# Side-chain edits in a minibinder against a UvsW.1 domain-containing protein

The target was a UvsW.1 domain-containing protein, possibly a single domain of it. Its binding site was mostly helical, with some loop residues, and lay mainly toward the N-terminal end of the chain.

Target sequence: MKQFDSFLAEAEEKARVAIEGFLDKVYNCKTVDGVSELEKFYSKRKKEVNISDSEDIQIRDALSGRKKEIESQDSAEAEGKKVDL

Starting binder, a two-helix design of 64 residues: QENKIFFKILYLILKILSLIKILKKYKKSFKKHKKHQTKKTEEEILKLIKEIEKLTKILMKLLA

The predicted pose of the binder on its target:
């Protein structure tokens, strides 16, 4: 029993710490469509697991924020390119 | 291609947590009943443990 309890606790900790790694990597997602697909996938799958309210907020905010960041970058680049015309 | 890696990371996190949830239900049932686990139940628990170990190794490699 203690080996089983230790296994579960360790496995759960690794998975929850991995959420932080995912949040860091999502800043490397380069397309709005890519982020939107992640949002759809997460929304469908989170119902199957015990995600804390804090973790849910972190994941949703990171995805929405990255999407908005990409949209802002695309607009700024379009403005910069007009100078060459 | 980058979308595939982000999907895989998130998929693995959520899958591992779902398998842990199932194992916790088995743990609760065992404690409540104090019954000898059946051979079928022991086999299912072992399968879930092996799957969690496999998926965790893949996840850690992707995040490295």
């Amino acid at each position: 029993m203690k080996q089983f309890d230790s296994f579960l606790a360790e496995a759960e900790e690794k998975a929850r710490v991995a959420i932080e790694g995912f949040l860091d990597k999502v800043y490397n997602c380069k397309t709005v469509d890519g982020v939107s697909e992640l949002e759809k996938f997460y929304s469908k799958r989170k119902k199957e697991v015990n995600i804390s309210d804090s973790e849910d907020i972190q994941i949703r905010d990171a995805l929405s924020g990255r999407k908005k960041e990409i949209e802002s970058q695309d607009s700024a680049e379009a403005e910069g390119k007009k100078v060459d015309l | 291609q980058e979308n595939k890696i982000f999907f895989k990371i998130l998929y693995l996190i959520l899958k591992i947590l779902s398998l842990i949830k199932i194992l916790k239900k088995y743990k609760k049932s065992f404690k409540k009943h104090k019954k000898h686990q059946t051979k079928k139940t022991e086999e299912e628990i072992l399968k879930l443990i092996k799957e969690i170990e496999k998926l965790t190794k893949i996840l850690m490699k992707l995040l490295a």

All structures and changes in binding described here were predicted, not measured. Each variant was built on the best design so far, termed the baseline, and compared with it.

## The middle of helix 1 and the binder's terminal region

The Leu14Tyr + Leu17Ile mutant was predicted to bind the target less avidly than the baseline, here the starting design. On binder helix 1, Leu14 had rested against target Tyr42, Arg45 and Ile51, whereas tyrosine lay against target Val49, Ile51 and Glu55. Isoleucine at 17 kept target Ala15 but lost Arg16 and Val49. The leucines probably fitted this surface better, and both were retained.

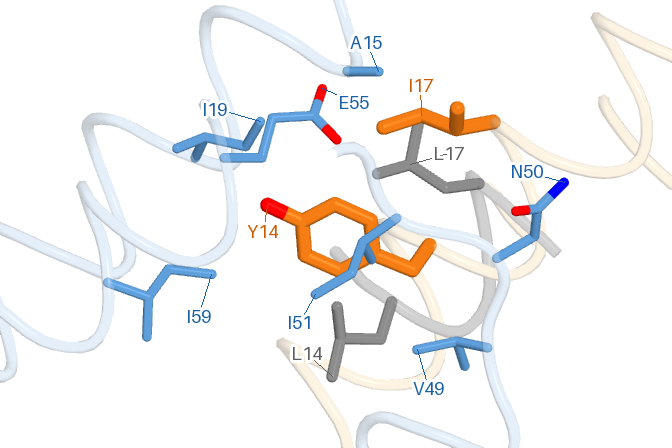
Leu14Tyr + Leu17Ile near target Ala15, Val49, Ile51 and Glu55, with old side chains gray, new ones orange and target residues blue. Here and below, any dashes link polar atoms that lie close in one sampled model; only those that persist from model to model count as bonds in the text.

The binder with Phe6Trp + Leu63Phe was expected to bind less avidly than the baseline. Tryptophan, early in helix 1, kept target Lys25 and Cys29 but gave up Asn28 and Leu38. Phenylalanine, at the end of helix 2, kept target Ala18 and Gly21 but lost Lys25. Both larger side chains thus touched less of the target, suggesting an awkward fit for their rigid rings.

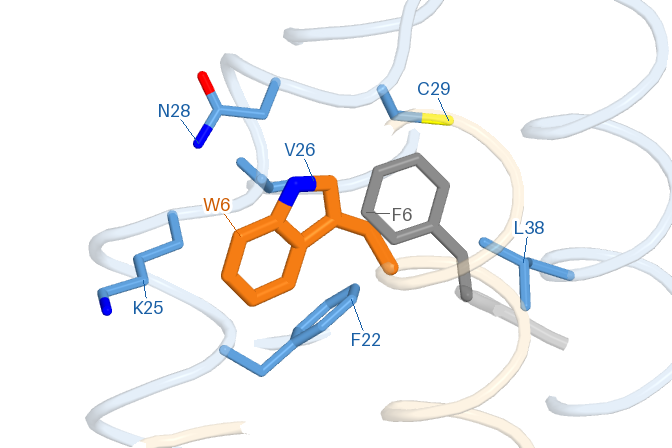
Phe6Trp with target Lys25, Asn28, Cys29 and Leu38.

Applied to the baseline, Ser18Tyr + Thr56Tyr was computed to be roughly binding-neutral. Binder position 18 only grazed target Glu48 and Val49 with either side chain. On helix 2, Thr56 had skimmed target Lys14, while tyrosine packed against target Ala11 and Lys14 and hydrogen-bonded to the backbone of Ala11 and Ala15. Packing lost by binder Leu14, Ile16 and Leu17 may have offset this gain. Neither edit was kept.

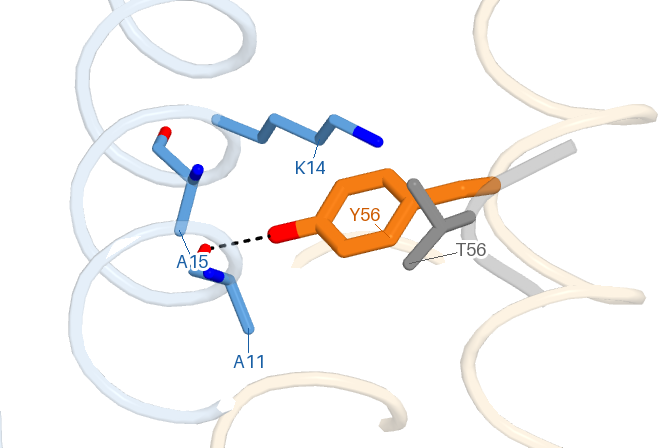
Thr56Tyr with target Ala11, Lys14 and Ala15.

The Phe6Met + Leu63Met mutant was predicted to bind more avidly than the baseline and replaced it. Binder Met6 retained target Lys25 and Cys29 and exchanged Asn28 and Leu38 for Phe22 and Val26. Binder Met63 touched target Ala18, Gly21 and Lys25, as leucine had. Flexible, unbranched methionine may have reached nonpolar surface that the ring at 6 could not, although the two edits were not separated.

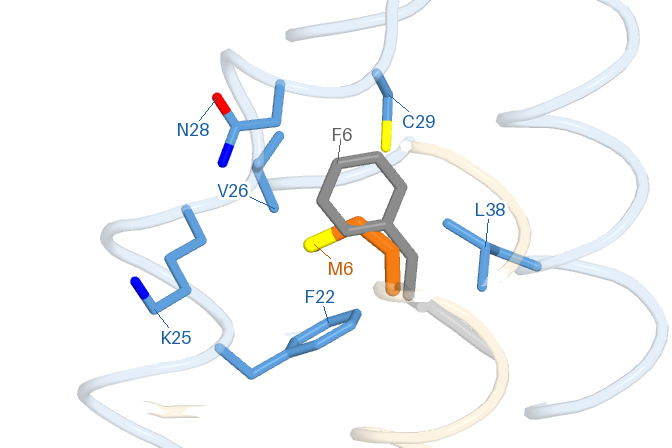
Phe6Met with target Phe22, Lys25, Val26 and Cys29.

The binder with Asn3Gln + Leu10Met was expected to bind about as avidly as the baseline. Glutamine added target Cys29 to an existing contact with Gly34. Methionine kept the target aromatics Phe22, Phe41 and Tyr42 and also reached Leu38. This cluster apparently accepted either aliphatic side chain, but the added contacts brought no evident benefit, and the baseline stood.

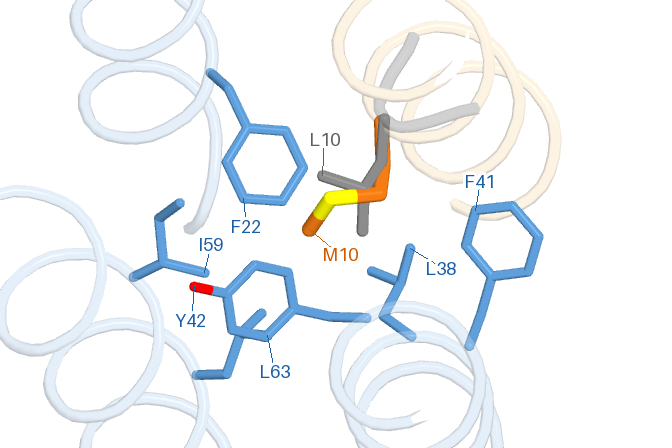
Leu10Met with target Phe22, Leu38, Phe41 and Tyr42.

Applied to the baseline, Glu2Arg + Met63Trp strongly disfavored predicted binding. Binder Glu2 had lightly touched target Asn28 and Lys30, and arginine made no lasting contact. Tryptophan kept the methionine's partners and added target Phe22, so the contacts alone did not explain the large drop. Repulsion from target Lys30, a salt-bridge partner of Glu2 in the starting design, or crowding by the indole ring may have contributed.

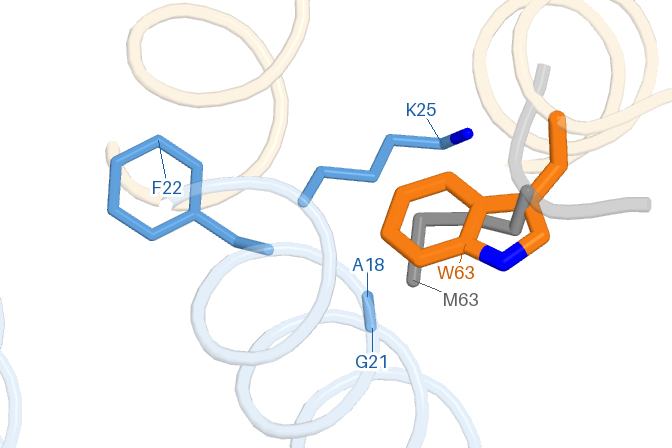
Met63Trp with target Ala18, Gly21, Phe22 and Lys25.

The Leu10Lys + Lys21Glu mutant was predicted to bind far less avidly than the baseline. It could not be placed reliably on the target, so its contacts were unknown. Binder Leu10 had sat among target Phe22, Phe41 and Tyr42, where burying a charge would probably be costly. Reversing the charge of binder Lys21, which had touched target Asn50, may have added to the penalty.

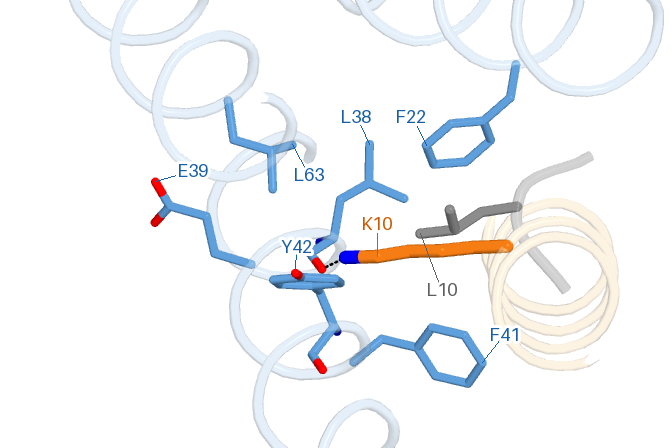
Leu10Lys with target Phe22, Leu38, Phe41 and Tyr42.

## The target's N-terminal helix and the loop around its Val49

The binder with Lys27Gln + Ile49Met was expected to bind more avidly than the baseline, and both edits were carried forward. Late in helix 1, glutamine replaced a salt bridge to target Asp5 with a hydrogen bond and extended its packing from target Phe4 to include Leu8. On helix 2, methionine kept isoleucine's contacts with target Phe4 and Phe7. A closer fit to this nonpolar face, from either edit, may have outweighed the lost charge pair.

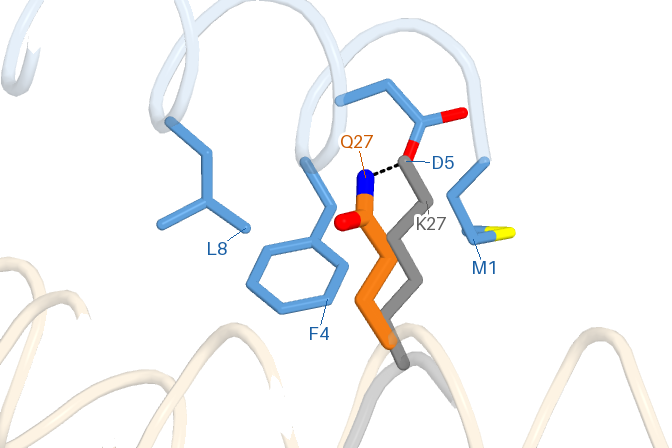
Lys27Gln with target Phe4, Asp5 and Leu8.

Applied to the new baseline, Leu14Thr + Leu17Arg was computed to disfavor binding. Binder Leu14 had by now settled against target Phe41 and Tyr42, but the shorter threonine touched only target Val49. Arginine kept target Ala15, lost Val49 and formed a salt bridge with Glu55. That bridge seemingly did not make up for the lost hydrophobic packing.

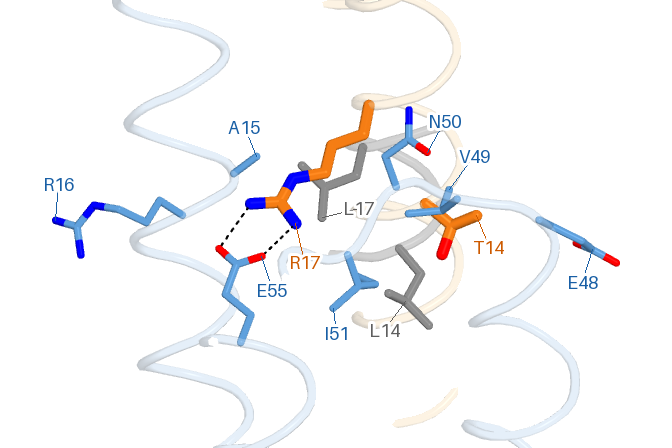
Leu14Thr + Leu17Arg with target Ala15, Val49 and Glu55.

The Ile45Val + Met60Phe mutant was predicted to bind less avidly than the baseline. Both edits lay on helix 2. Binder Ile45 had reached target Phe4, whereas valine, one carbon smaller, did not. Binder Met60 had only brushed target Lys14, and phenylalanine found no stable partner in this model. Reduced cover of target Phe4 was a plausible cause.

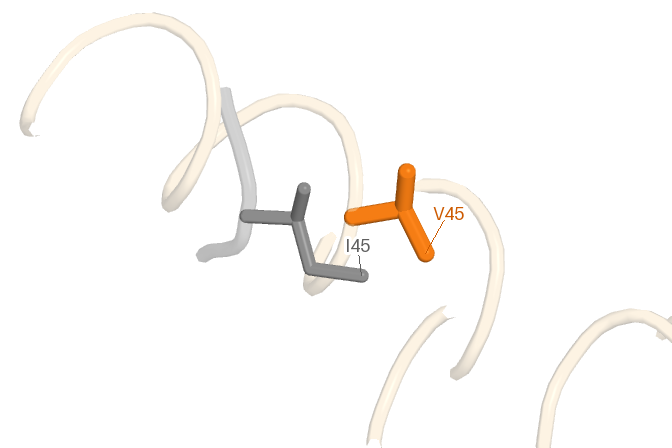
Ile45Val, with the old binder laid onto the new pose and no target residue close enough to draw.

## The surface around target Phe22 and Ala18

The binder with Met6Phe + Phe7Val was expected to bind less avidly than the baseline. Restoring phenylalanine at 6 regained target Leu38 but forfeited Phe22, Val26 and Asn28. Binder Phe7 had spanned target Leu38 and Phe41, while valine reached only Phe41. The result agreed with a preference for methionine at 6, though the smaller side chain at 7 could also have accounted for it.

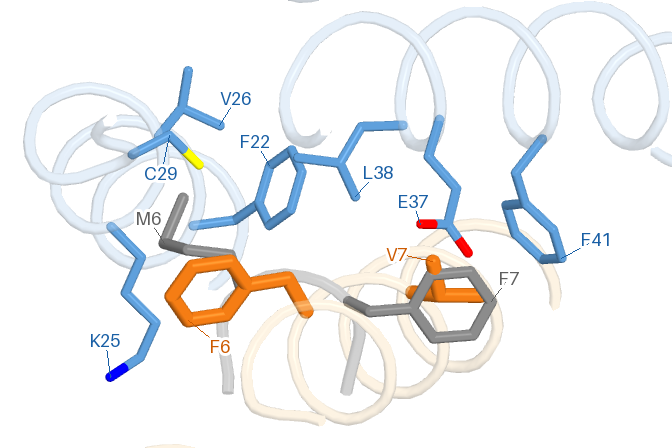
Met6Phe + Phe7Val with target Phe22, Val26, Leu38 and Phe41.

Applied to the baseline, Ile9Trp + Ile16Tyr disfavored modelled binding. Both helix 1 positions widened their reach: tryptophan added target Gly21 and Lys25 to Phe22, and tyrosine lay against target Ala11 and Ala15, where isoleucine had scarcely met Ala15. However, binder Met63 lost target Gly21 and Lys25, and binder Leu17 lost target Ala15. The large rings appeared to take over surface that other binder residues had already covered.

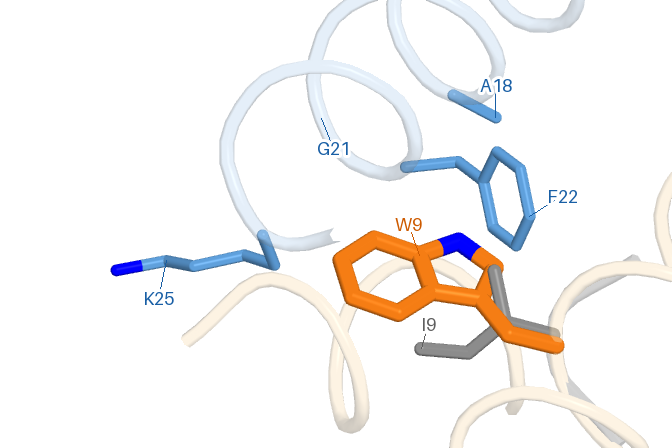
Ile9Trp with target Ala18, Gly21, Phe22 and Lys25.

The Lys28Arg + Met60Phe mutant was predicted to bind more avidly than the baseline and took its place. Binder position 28 had no persistent target contact before or after. This time Phe60 packed against target Lys14, Val17 and Ala18, a largely aliphatic patch suited to a nonpolar ring, and binder Leu14 and Lys24 also gained packing. Because Met60Phe had made no such contacts alongside Ile45Val, any benefit from it probably depended on how helix 2 was seated. An indirect effect of Arg28 could not be excluded.

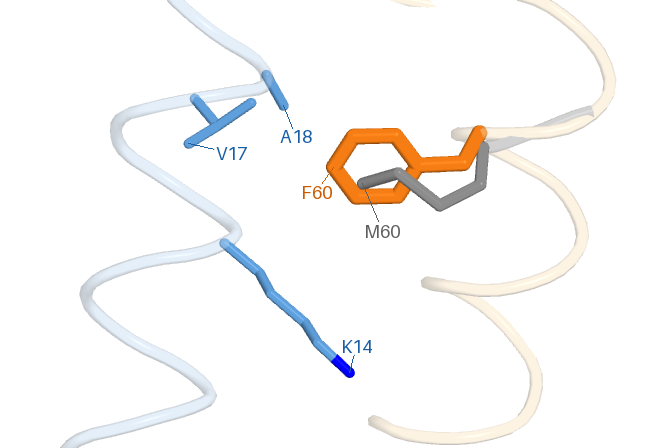
Met60Phe with target Lys14, Val17 and Ala18.

The binder with Ile13Lys + Met63Asp was expected to bind far less avidly than the baseline. No trustworthy arrangement of the complex emerged. Binder Ile13 had covered target Ala18 and Ile19, and binder Met63 had covered target Ala18, Gly21 and Lys25. Either new charge would probably have had to shed water to occupy this mostly nonpolar surface.

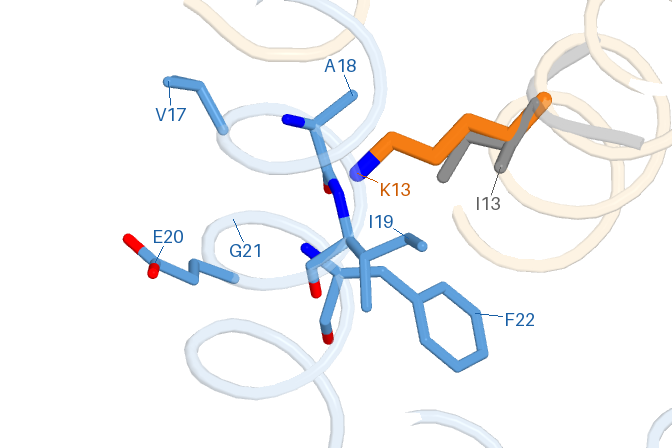
Ile13Lys, laid onto the earlier design's pose, with target Ala18, Ile19 and Phe22.

## The flanks and ends of the interface

Applied to the baseline, Tyr11Glu + Lys21Arg was computed to disfavor binding. Glutamate still touched target Phe41, but offered a carboxylate where tyrosine had offered a ring. Arginine kept target Asn50 and lost Val49. Nearby, binder Leu10 lost target Leu38 and binder Leu14 lost target Phe41, suggesting looser packing along helix 1.

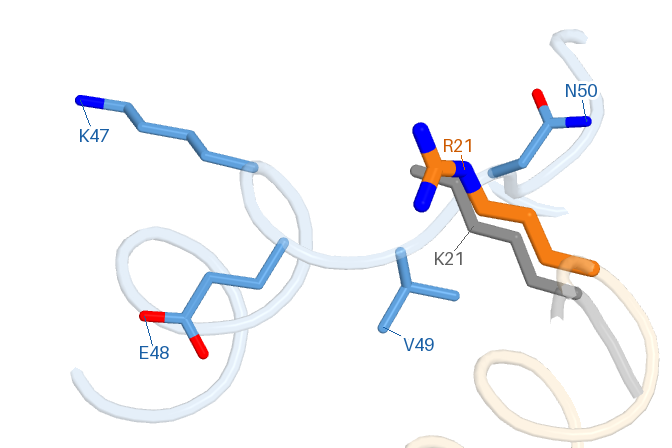
Lys21Arg with target Glu48, Val49 and Asn50.

The Lys21Arg + Glu43Arg mutant was predicted to bind less avidly than the baseline. Here Arg21 left target Val49, hydrogen-bonded to the backbone of Asn50 and Ile51, touched Ser52 and formed a salt bridge with Glu55. Binder position 43, on helix 2, remained without a steady partner. Meanwhile, binder Asn3, Met6 and Leu10 lost target Thr31, Cys29 and Leu38, respectively. The new polar bonds may not have repaid these losses, and the charge reversal at 43 could also have mattered.

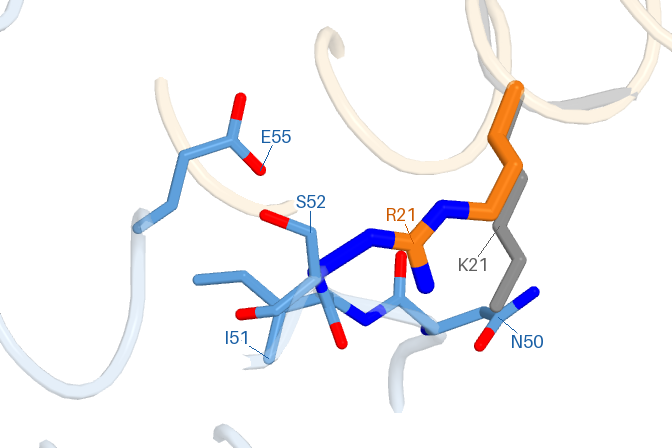
Lys21Arg with target Asn50, Ile51, Ser52 and Glu55, the old binder laid onto the new pose.

The binder with Met6Leu + Ile52Arg was expected to bind far less avidly than the baseline. Branched leucine kept target Phe22 and Lys25 and gained Leu38, but lost Val26, Asn28 and Cys29. On helix 2, arginine retained target Phe7 and added Ala11, bringing a charge to a nonpolar patch. Either the shorter reach at 6 or this mismatch could have driven the drop.

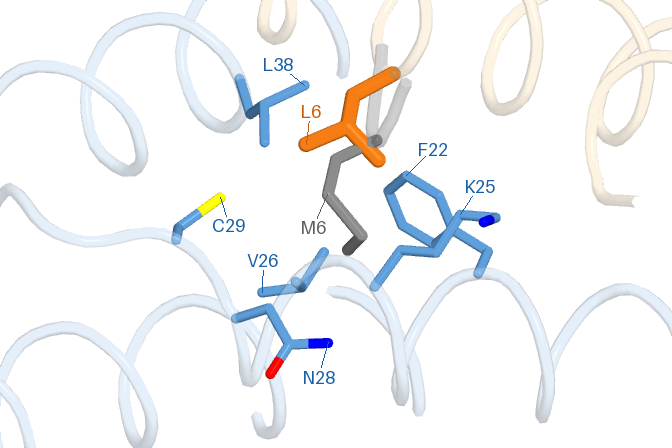
Met6Leu with target Phe22, Val26, Cys29 and Leu38.

## The interface as a whole

The best design carried Phe6Met + Lys27Gln + Lys28Arg + Ile49Met + Met60Phe + Leu63Met. It was predicted to bind far more avidly than the starting design, and its interface was modelled with confidence.

Final sequence: QENKIMFKILYLILKILSLIKILKKYQRSFKKHKKHQTKKTEEEILKLMKEIEKLTKILFKLMA

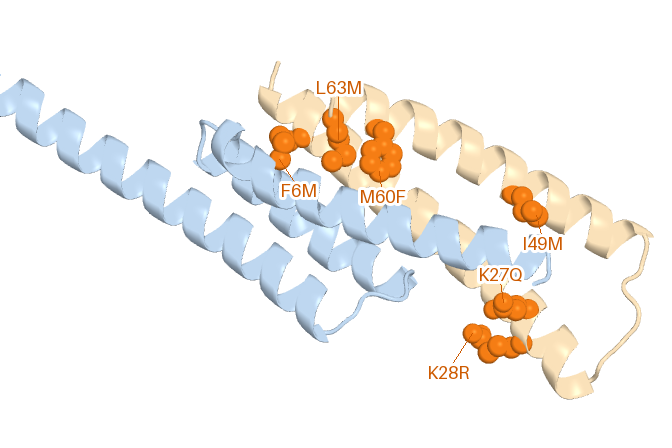
The final complex, with the target pale blue, the binder pale orange and side chains that differ from the start as orange spheres.

The predictions favored a continuous hydrophobic face on binder helix 1. Binder Phe7, Leu10, Tyr11 and Leu14 covered the region of target Leu38, Phe41 and Tyr42, while binder Ile9, Ile13 and Leu17 followed the target helix from Phe22 back to Ala15. Designs with methionine at 6 fared better than those with phenylalanine, tryptophan or leucine. On helix 2, the favored combination was a flexible Met63 and an aromatic Phe60 around target Ala18, with nonpolar Ile45, Met49 and Ile52 over target Phe4 and Phe7. Polar binder residues suited the margins, with Asn3 at target Thr31, Lys21 at target Asn50, Lys24 at target Glu12 and Gln27 at target Asp5.

Because edits came in pairs, these preferences remained inferences. The predictions weighed most heavily against variants that put charges at nonpolar binder positions 10, 13, 52 or 63, or combined tryptophan at 63 with arginine at 2. They also disfavored those with smaller side chains at 7, 14 or 45, large rings at 9, 14, 16 or 63, or arginine at 21. Overall, they favored well-fitted nonpolar packing over added bulk or new salt bridges gained at its expense.